The target was the antibiotic biosynthesis monooxygenase of Tritonibacter multivorans.

Target sequence: MPQVVEVTVRPQLEHYGDVVAHIADMIEETKVFPGCLGASMTRDIGSYQIFVTHNWDSIAALDHYLETRASSGDFDFFSRWLMDEPSFKTFAQDDLQDSAEACALTTRVKKGG

Starting nanobody (VHH), numbered sequentially like the target: QVQLVESGGGLVQAGGSLRLSCAASGFIYAVWRMEWYRQAPGKEREGVASILSGGHGTRYADSVKGRFTISRDNAKNTVYLQMNSLKPEDTAVYYCNVYALQPSARMEDYWGQGTQVTVSA

Nothing was measured at the bench, and every structure and effect on binding described here was a computed prediction.

The first variant changed the binder's Pro103 to Arg, in CDR3, and outperformed the starting design in silico. Proline had only grazed the target's helical Asp63, whereas arginine packed against it. A positive side chain plausibly suited this acidic spot, although the two formed no salt bridge. Elsewhere, the binder's Arg33 gained one with target Asp84. This variant became the working design.

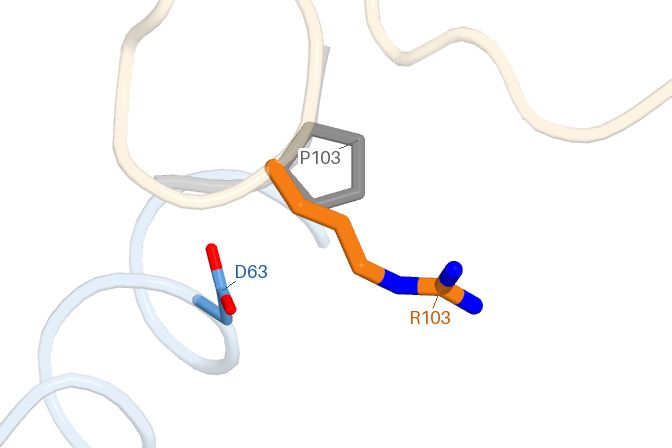
Pro103 to Arg beside target Asp63, with the old side chain in gray, the new one in orange and target residues in blue. These views use one predicted model apiece and draw its polar contacts as dashes; the text goes by what most predictions agree on, which may be fewer bonds.

Changing Tyr29 to Phe, in CDR1, was expected to hurt badly. Tyrosine had lain against Leu66, Glu67 and Ala70 on a target helix while hydrogen bonding to the backbone of Asp63. With phenylalanine, the nanobody could not be placed reliably on the target. Since only the hydroxyl had been removed, its hydrogen bond appeared to be an important anchor.

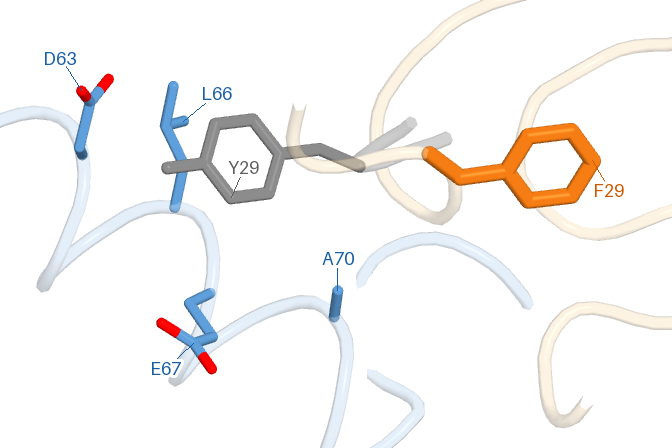
Tyr29 to Phe, with target Asp63, Leu66, Glu67 and Ala70.

A variant combining Tyr29 to Ile with Tyr99 to Trp underperformed the working design by a wide margin in silico. Isoleucine offered neither ring nor hydroxyl to the target helix, and tryptophan added bulk where Tyr99, in CDR3, had rested on target Glu85. No dependable binding geometry emerged, and the pair alone could not show which change was responsible.

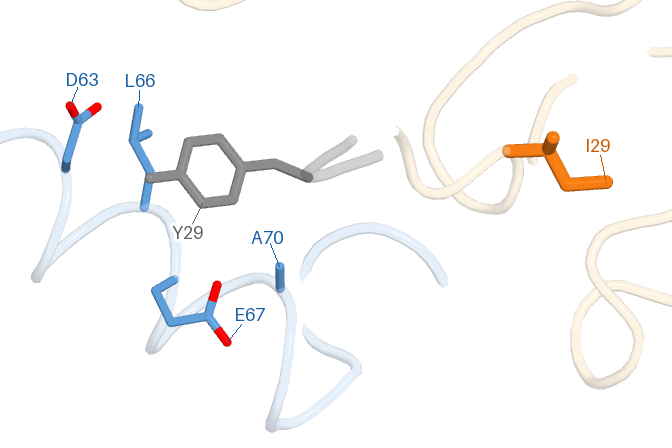
Tyr29 to Ile, overlaid on the earlier design's pose, with target Asp63, Leu66, Glu67 and Ala70.

Leu101 to Met and Ser104 to Arg, both in CDR3, were together expected to make little difference. Methionine kept leucine's contacts with target Phe75 and Phe88 and also reached Leu66. Arginine preserved the backbone hydrogen bonds to target Asp63 and Thr90, packed on Ile59 and Thr90, and hydrogen bonded to Gln3. The binder's Arg59 gained a hydrogen bond to the backbone of target Met83, but its His56 lost one to the backbone of Leu82. Gains and losses may have cancelled, and neither change was kept.

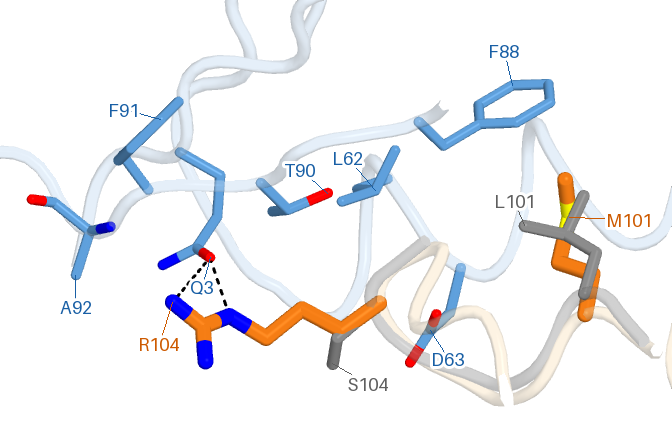
Ser104 to Arg and Leu101 to Met, with target residues including Gln3, Asp63, Phe88 and Thr90.

With Ser104 changed to Asn, the nanobody performed about as well as the working design in silico. Both residues made the same backbone hydrogen bonds to target Asp63 and Thr90. Those bonds need no particular side chain, which probably explained the tolerance. Serine stayed.

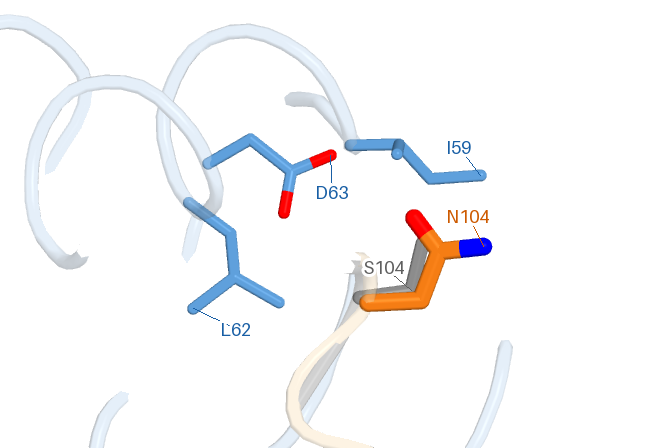
Ser104 to Asn, with target Ile59, Leu62 and Asp63.

The variant carrying Tyr29 to Met was expected to be a much weaker binder. Methionine could in principle have covered target Leu66 and Ala70, but it could not reproduce tyrosine's flat ring or its hydrogen bond to Asp63. The predicted docking became uncertain, suggesting that hydrophobicity was not enough here.

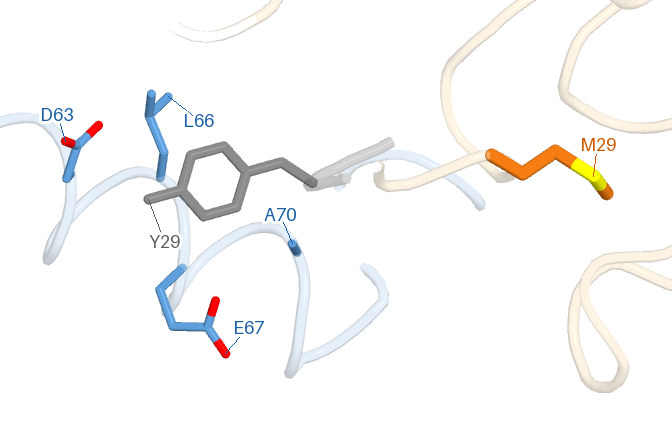
Tyr29 to Met, overlaid on the earlier design's pose, with target Asp63, Leu66, Glu67 and Ala70.

Pairing Tyr29 to Glu with Ala105 to Ser was expected to hurt severely. Glutamate would have brought a negative charge close to the target's Asp63 and Glu67. Serine added polarity in CDR3, where alanine had sat in loose contact with target Val5, Leu62, Leu66, Phe88 and Thr90. No convincing complex was found. Losing the tyrosine could have been sufficient, so the effect of serine remained unknown.

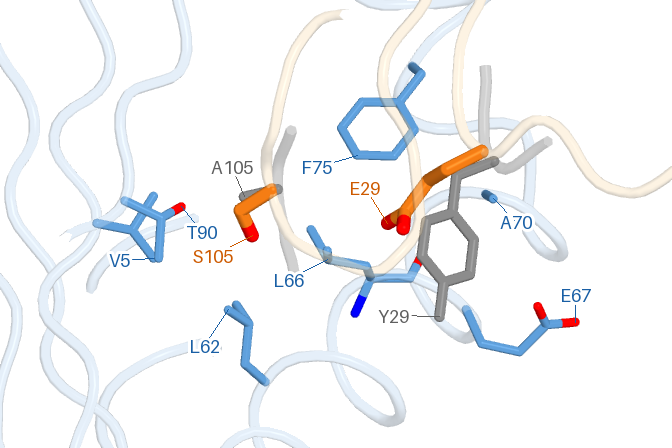
Tyr29 to Glu and Ala105 to Ser, overlaid on the earlier design's pose, with target residues including Val5, Leu62, Leu66 and Glu67.

Tyr29 to Ile, made alone, heavily underperformed in silico. With the ring and the hydrogen bond to target Asp63 gone, the nanobody again had no well-defined position. This change could therefore account for the earlier result with Trp99, leaving the tryptophan itself unjudged.

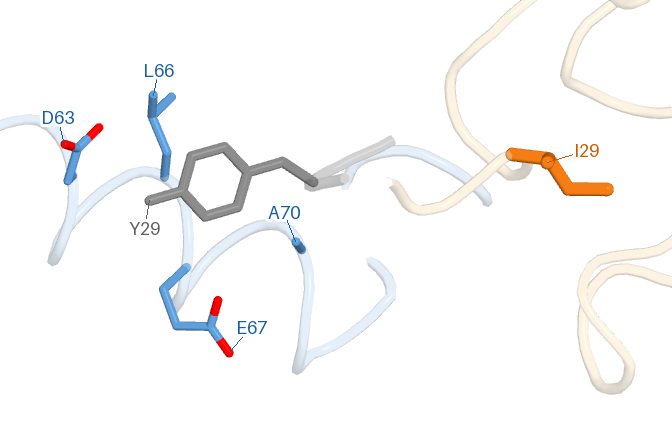
Tyr29 to Ile, overlaid on the earlier design's pose, with target Asp63, Leu66, Glu67 and Ala70.

Ala105 to Phe gave a variant expected to be a weaker binder. The ring filled the largely hydrophobic patch that alanine had only brushed, packing on target Val5, His54, Leu62, Tyr65, Leu66 and Phe88, and the binder's Leu101 also reached Leu66. However, the binder's Tyr29 lost its hydrogen bond to the Asp63 backbone. The added bulk may have shifted the nanobody enough to cost more than the packing returned.

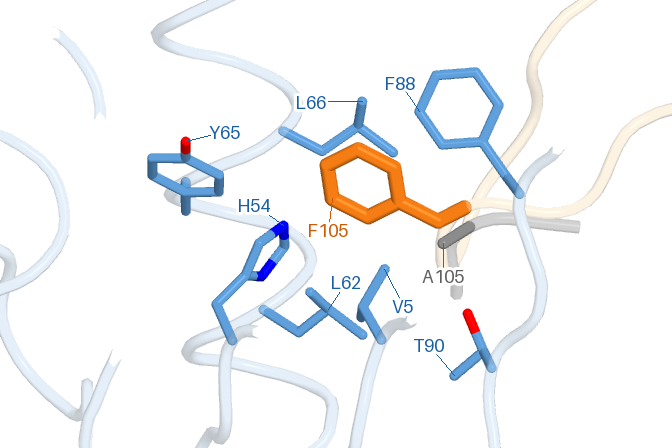
Ala105 to Phe, with target Val5, His54, Leu62, Tyr65, Leu66, Phe88 and Thr90.

On its own, Leu101 to Met was expected to hurt. Methionine again added target Leu66 to the contacts with Phe75 and Phe88, and the binder's Ser53 gained a hydrogen bond to Asp76. Against that, the binder's Arg33 lost its salt bridge to target Asp84, and His56 lost its bond to the Leu82 backbone. Leucine seemed to support those distant contacts better, and Arg104 may have offset the cost in the earlier pairing.

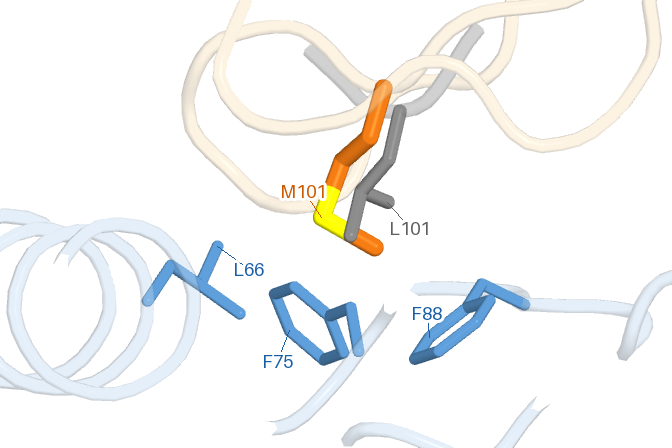
Leu101 to Met, with target Leu66, Phe75 and Phe88.

Changing both Leu52 to Ser, in CDR2, and Met107 to Phe, in CDR3, produced a variant that greatly underperformed in silico. Leucine had packed on Asp84 in a target loop, and methionine on Phe88 in a strand. One change removed packing surface while the other put a rigid ring in place of a flexible chain. The arrangement of the complex became unreliable, and either change could have contributed.

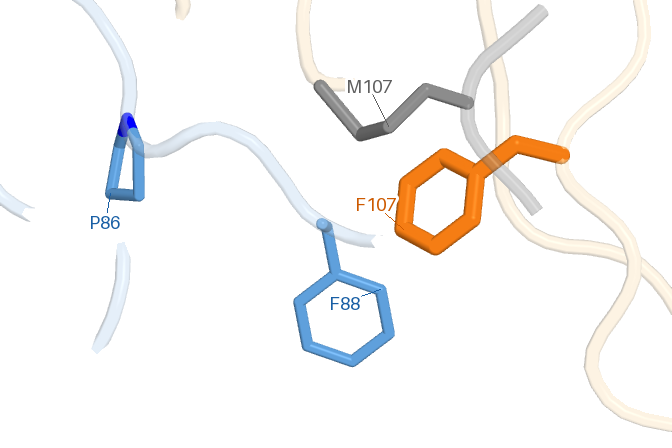
Met107 to Phe, with target Pro86 and Phe88.

Tyr29 to Phe together with Arg103 to Lys was expected to make a far weaker binder. Lysine retained a positive charge where arginine had packed on target Asp63, but phenylalanine could not hydrogen bond to that residue's backbone. No trustworthy docking resulted. Phe29 alone had done the same, so little could be concluded about lysine.

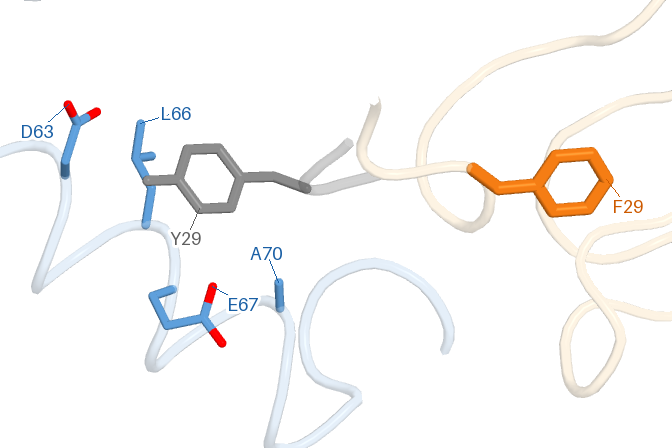
Tyr29 to Phe, overlaid on the earlier design's pose, with target Asp63, Leu66, Glu67 and Ala70.

As a single change, Met107 to Phe was expected to hurt considerably. The ring still packed on target Phe88, but contacts loosened in the other binder loops. Ala30 left target Phe75, Trp32 left Ser79, and Ser53 traded its hydrogen bond with Ser79 for one with Asp76. A stiffer, bulkier residue may have tilted the nanobody away from that helix, so Met107 was retained.

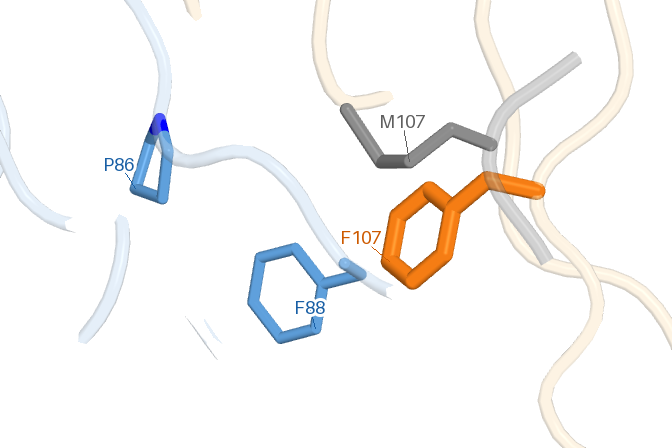
Met107 to Phe, with target Pro86 and Phe88.

The next variant changed Ala30 to Phe, in CDR1, and was expected to be a stronger binder. Alanine had touched only target Phe75, whereas phenylalanine extended along the helix to Asp76 and Ser79 as well. The broad ring probably covered available surface and gave Phe75 an aromatic partner, with no contacts lost elsewhere. Phe30 joined Arg103 in the working design.

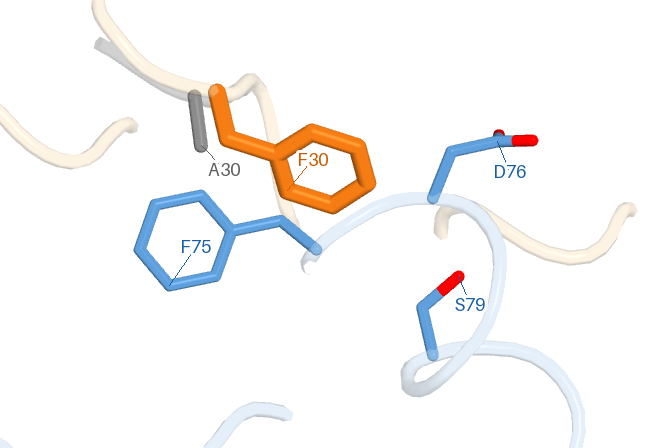
Ala30 to Phe, with target Phe75, Asp76 and Ser79.

Phe30 to Leu fell far behind this new working design in silico. Leucine reached only target Phe75, as alanine had. The binder's Ser53 rearranged its hydrogen bonds, gaining one to Asp76 and holding Ser79 through a backbone bond instead, while His56 lost its bond to the target's Leu82 backbone. The benefit at position 30 therefore seemed to depend on the ring's shape and reach, and phenylalanine stayed.

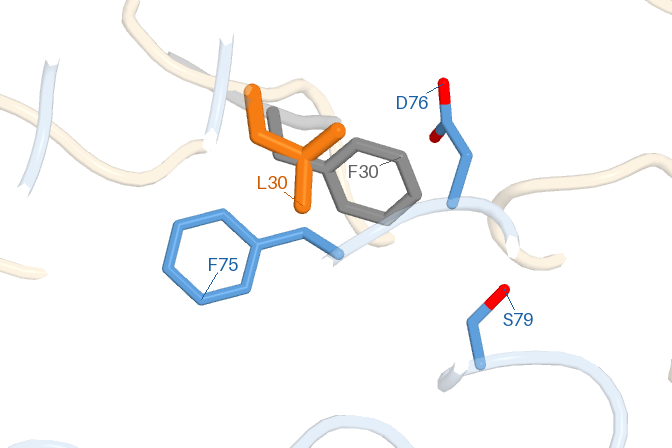
Phe30 to Leu, with target Phe75, Asp76 and Ser79.

Ser104 to Lys with Ala105 to Leu was expected to hurt substantially. Lysine packed on target Ile59 and kept the backbone hydrogen bond to Asp63, but lost the one to Thr90. Leucine spread from alanine's contact with target Val5 onto Leu62, Leu66, Phe88 and Thr90, while the binder's Tyr29 lost a hydrogen bond to Asp63. The resemblance to Phe105 suggested crowding at that position, though lysine's share could not be separated.

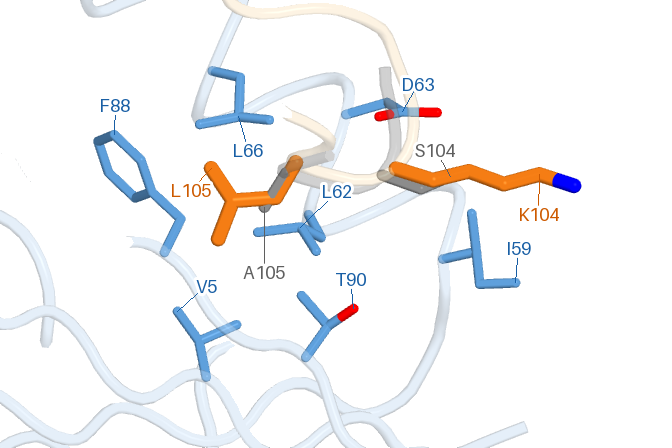
Ala105 to Leu and Ser104 to Lys, with target residues including Val5, Ile59, Asp63, Leu66 and Thr90.

Two CDR2 changes, Leu52 to Tyr and Ser53 to Ala, were together expected to help. Leucine had been only lightly touching the target loop from Met83 to Glu85. Tyrosine packed on target Ser79, Leu82, Asp84 and Glu85 and hydrogen bonded to the backbones of Ser79 and Asp84. Alanine gave up serine's hydrogen bond to Ser79, and the binder's His56 gained packing on target Gln12. A ring with a polar tip plausibly suited this loop's exposed backbone, but neither change was tested alone. Both entered the working design.

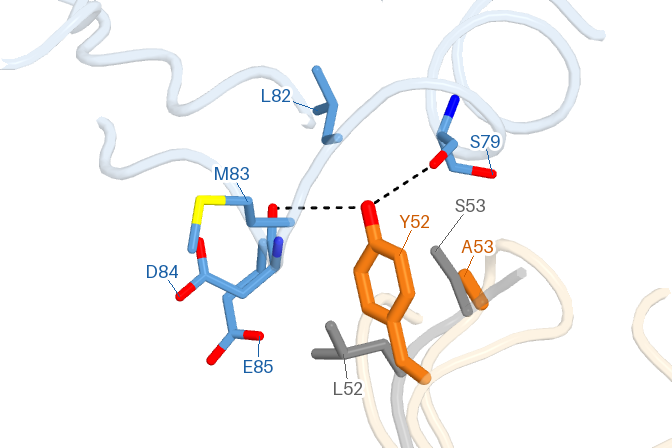
Leu52 to Tyr and Ser53 to Ala, with target Ser79, Leu82, Met83, Asp84 and Glu85.

A variant with Tyr29 to Leu and Ala105 to Tyr was expected to be a much weaker binder. Leucine still touched target Leu66 and Ala70, but lost Glu67 and the hydrogen bonds to Asp63. Tyr105 lay on target Leu66 and Thr90 instead of Val5. The binder's Phe27 picked up Glu67 and its Phe30 picked up Pro86, while its Trp32 moved off Phe75, Ser79 and Leu82 toward Asp84. The interface seemed to have slipped, and either change could have caused that.

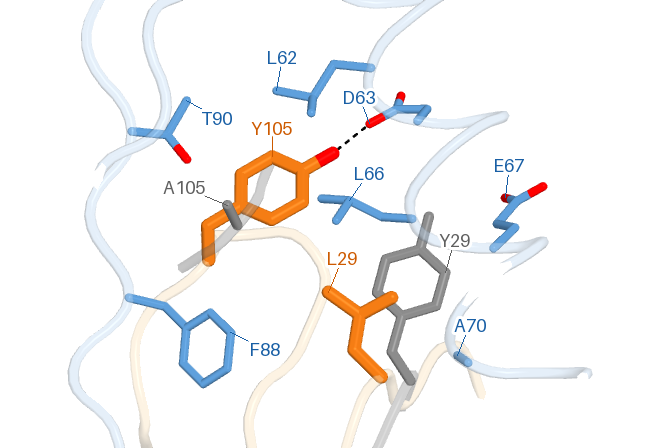
Ala105 to Tyr and Tyr29 to Leu, with target residues including Asp63, Leu66, Glu67, Ala70 and Thr90.

Gln102 to Met, in CDR3, underperformed sharply in silico. Glutamine had just skimmed target Leu66, and methionine made no consistent contact. The binder's Arg103 gained a salt bridge to target Asp63, but Tyr52 lost its bond to the Ser79 backbone, His56 its packing on Gln12, and Ala105 its packing on Val5. Local contacts did not explain so large an effect, which may have reflected a change in loop shape. Glutamine was kept.

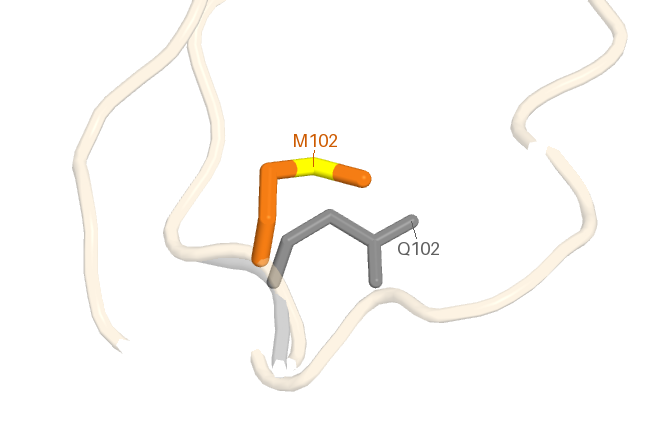
Gln102 to Met, with no target residue close enough to be drawn.

The best design overall carried Ala30 to Phe, Leu52 to Tyr, Ser53 to Ala and Pro103 to Arg. It far outperformed the starting nanobody in silico, and its interface was predicted with confidence.

Final sequence: QVQLVESGGGLVQAGGSLRLSCAASGFIYFVWRMEWYRQAPGKEREGVASIYAGGHGTRYADSVKGRFTISRDNAKNTVYLQMNSLKPEDTAVYYCNVYALQRSARMEDYWGQGTQVTVSA

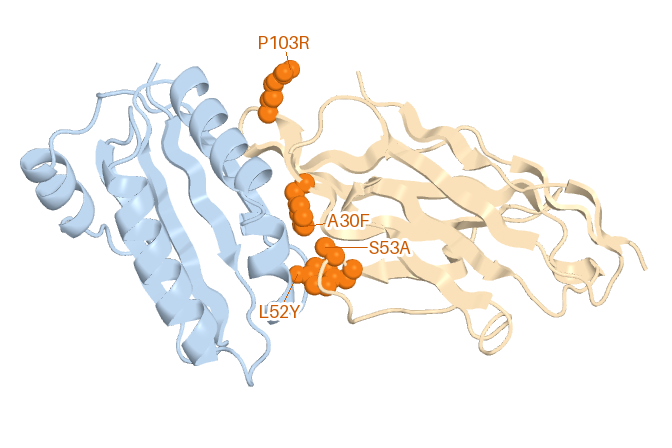
The final complex, with the target in pale blue, the binder in pale orange and the side chains that differ from the start as orange spheres.

Against this target, the predictions favored a firm hold on the helix running from Asp63 to Ala70. That called for tyrosine at binder position 29, supplying both a ring and a hydrogen-bonding hydroxyl, and every variant that replaced it fared far worse. Arginine at binder position 103 and the backbone hydrogen bonds at 104 also held target Asp63. Position 104 tolerated asparagine, and arginine alongside Met101, without gain.

Along the target's stretch from Phe75 to Pro86, the predictions favored broad aromatic side chains. These were the binder's Phe30 on Phe75 and Asp76, Tyr52 (with Ala53 beside it) on the loop backbone, and Trp32 across the middle. The binder's Arg33 and Tyr99 met target Glu85, and its His56 linked Gln12, Arg80 and Leu82, though none of these was changed in isolation.

Around target Phe88 and Val5, the predictions favored modest nonpolar residues: Leu101, Ala105 and Met107 on the binder, with Gln102 retained in the same loop. They argued against methionine at 101 or 102, leucine at 30, phenylalanine at 107 and bulky residues at 105. Above all, they disfavored extra local packing that came at the expense of the hydrogen bonds anchoring the nanobody to the target's backbone.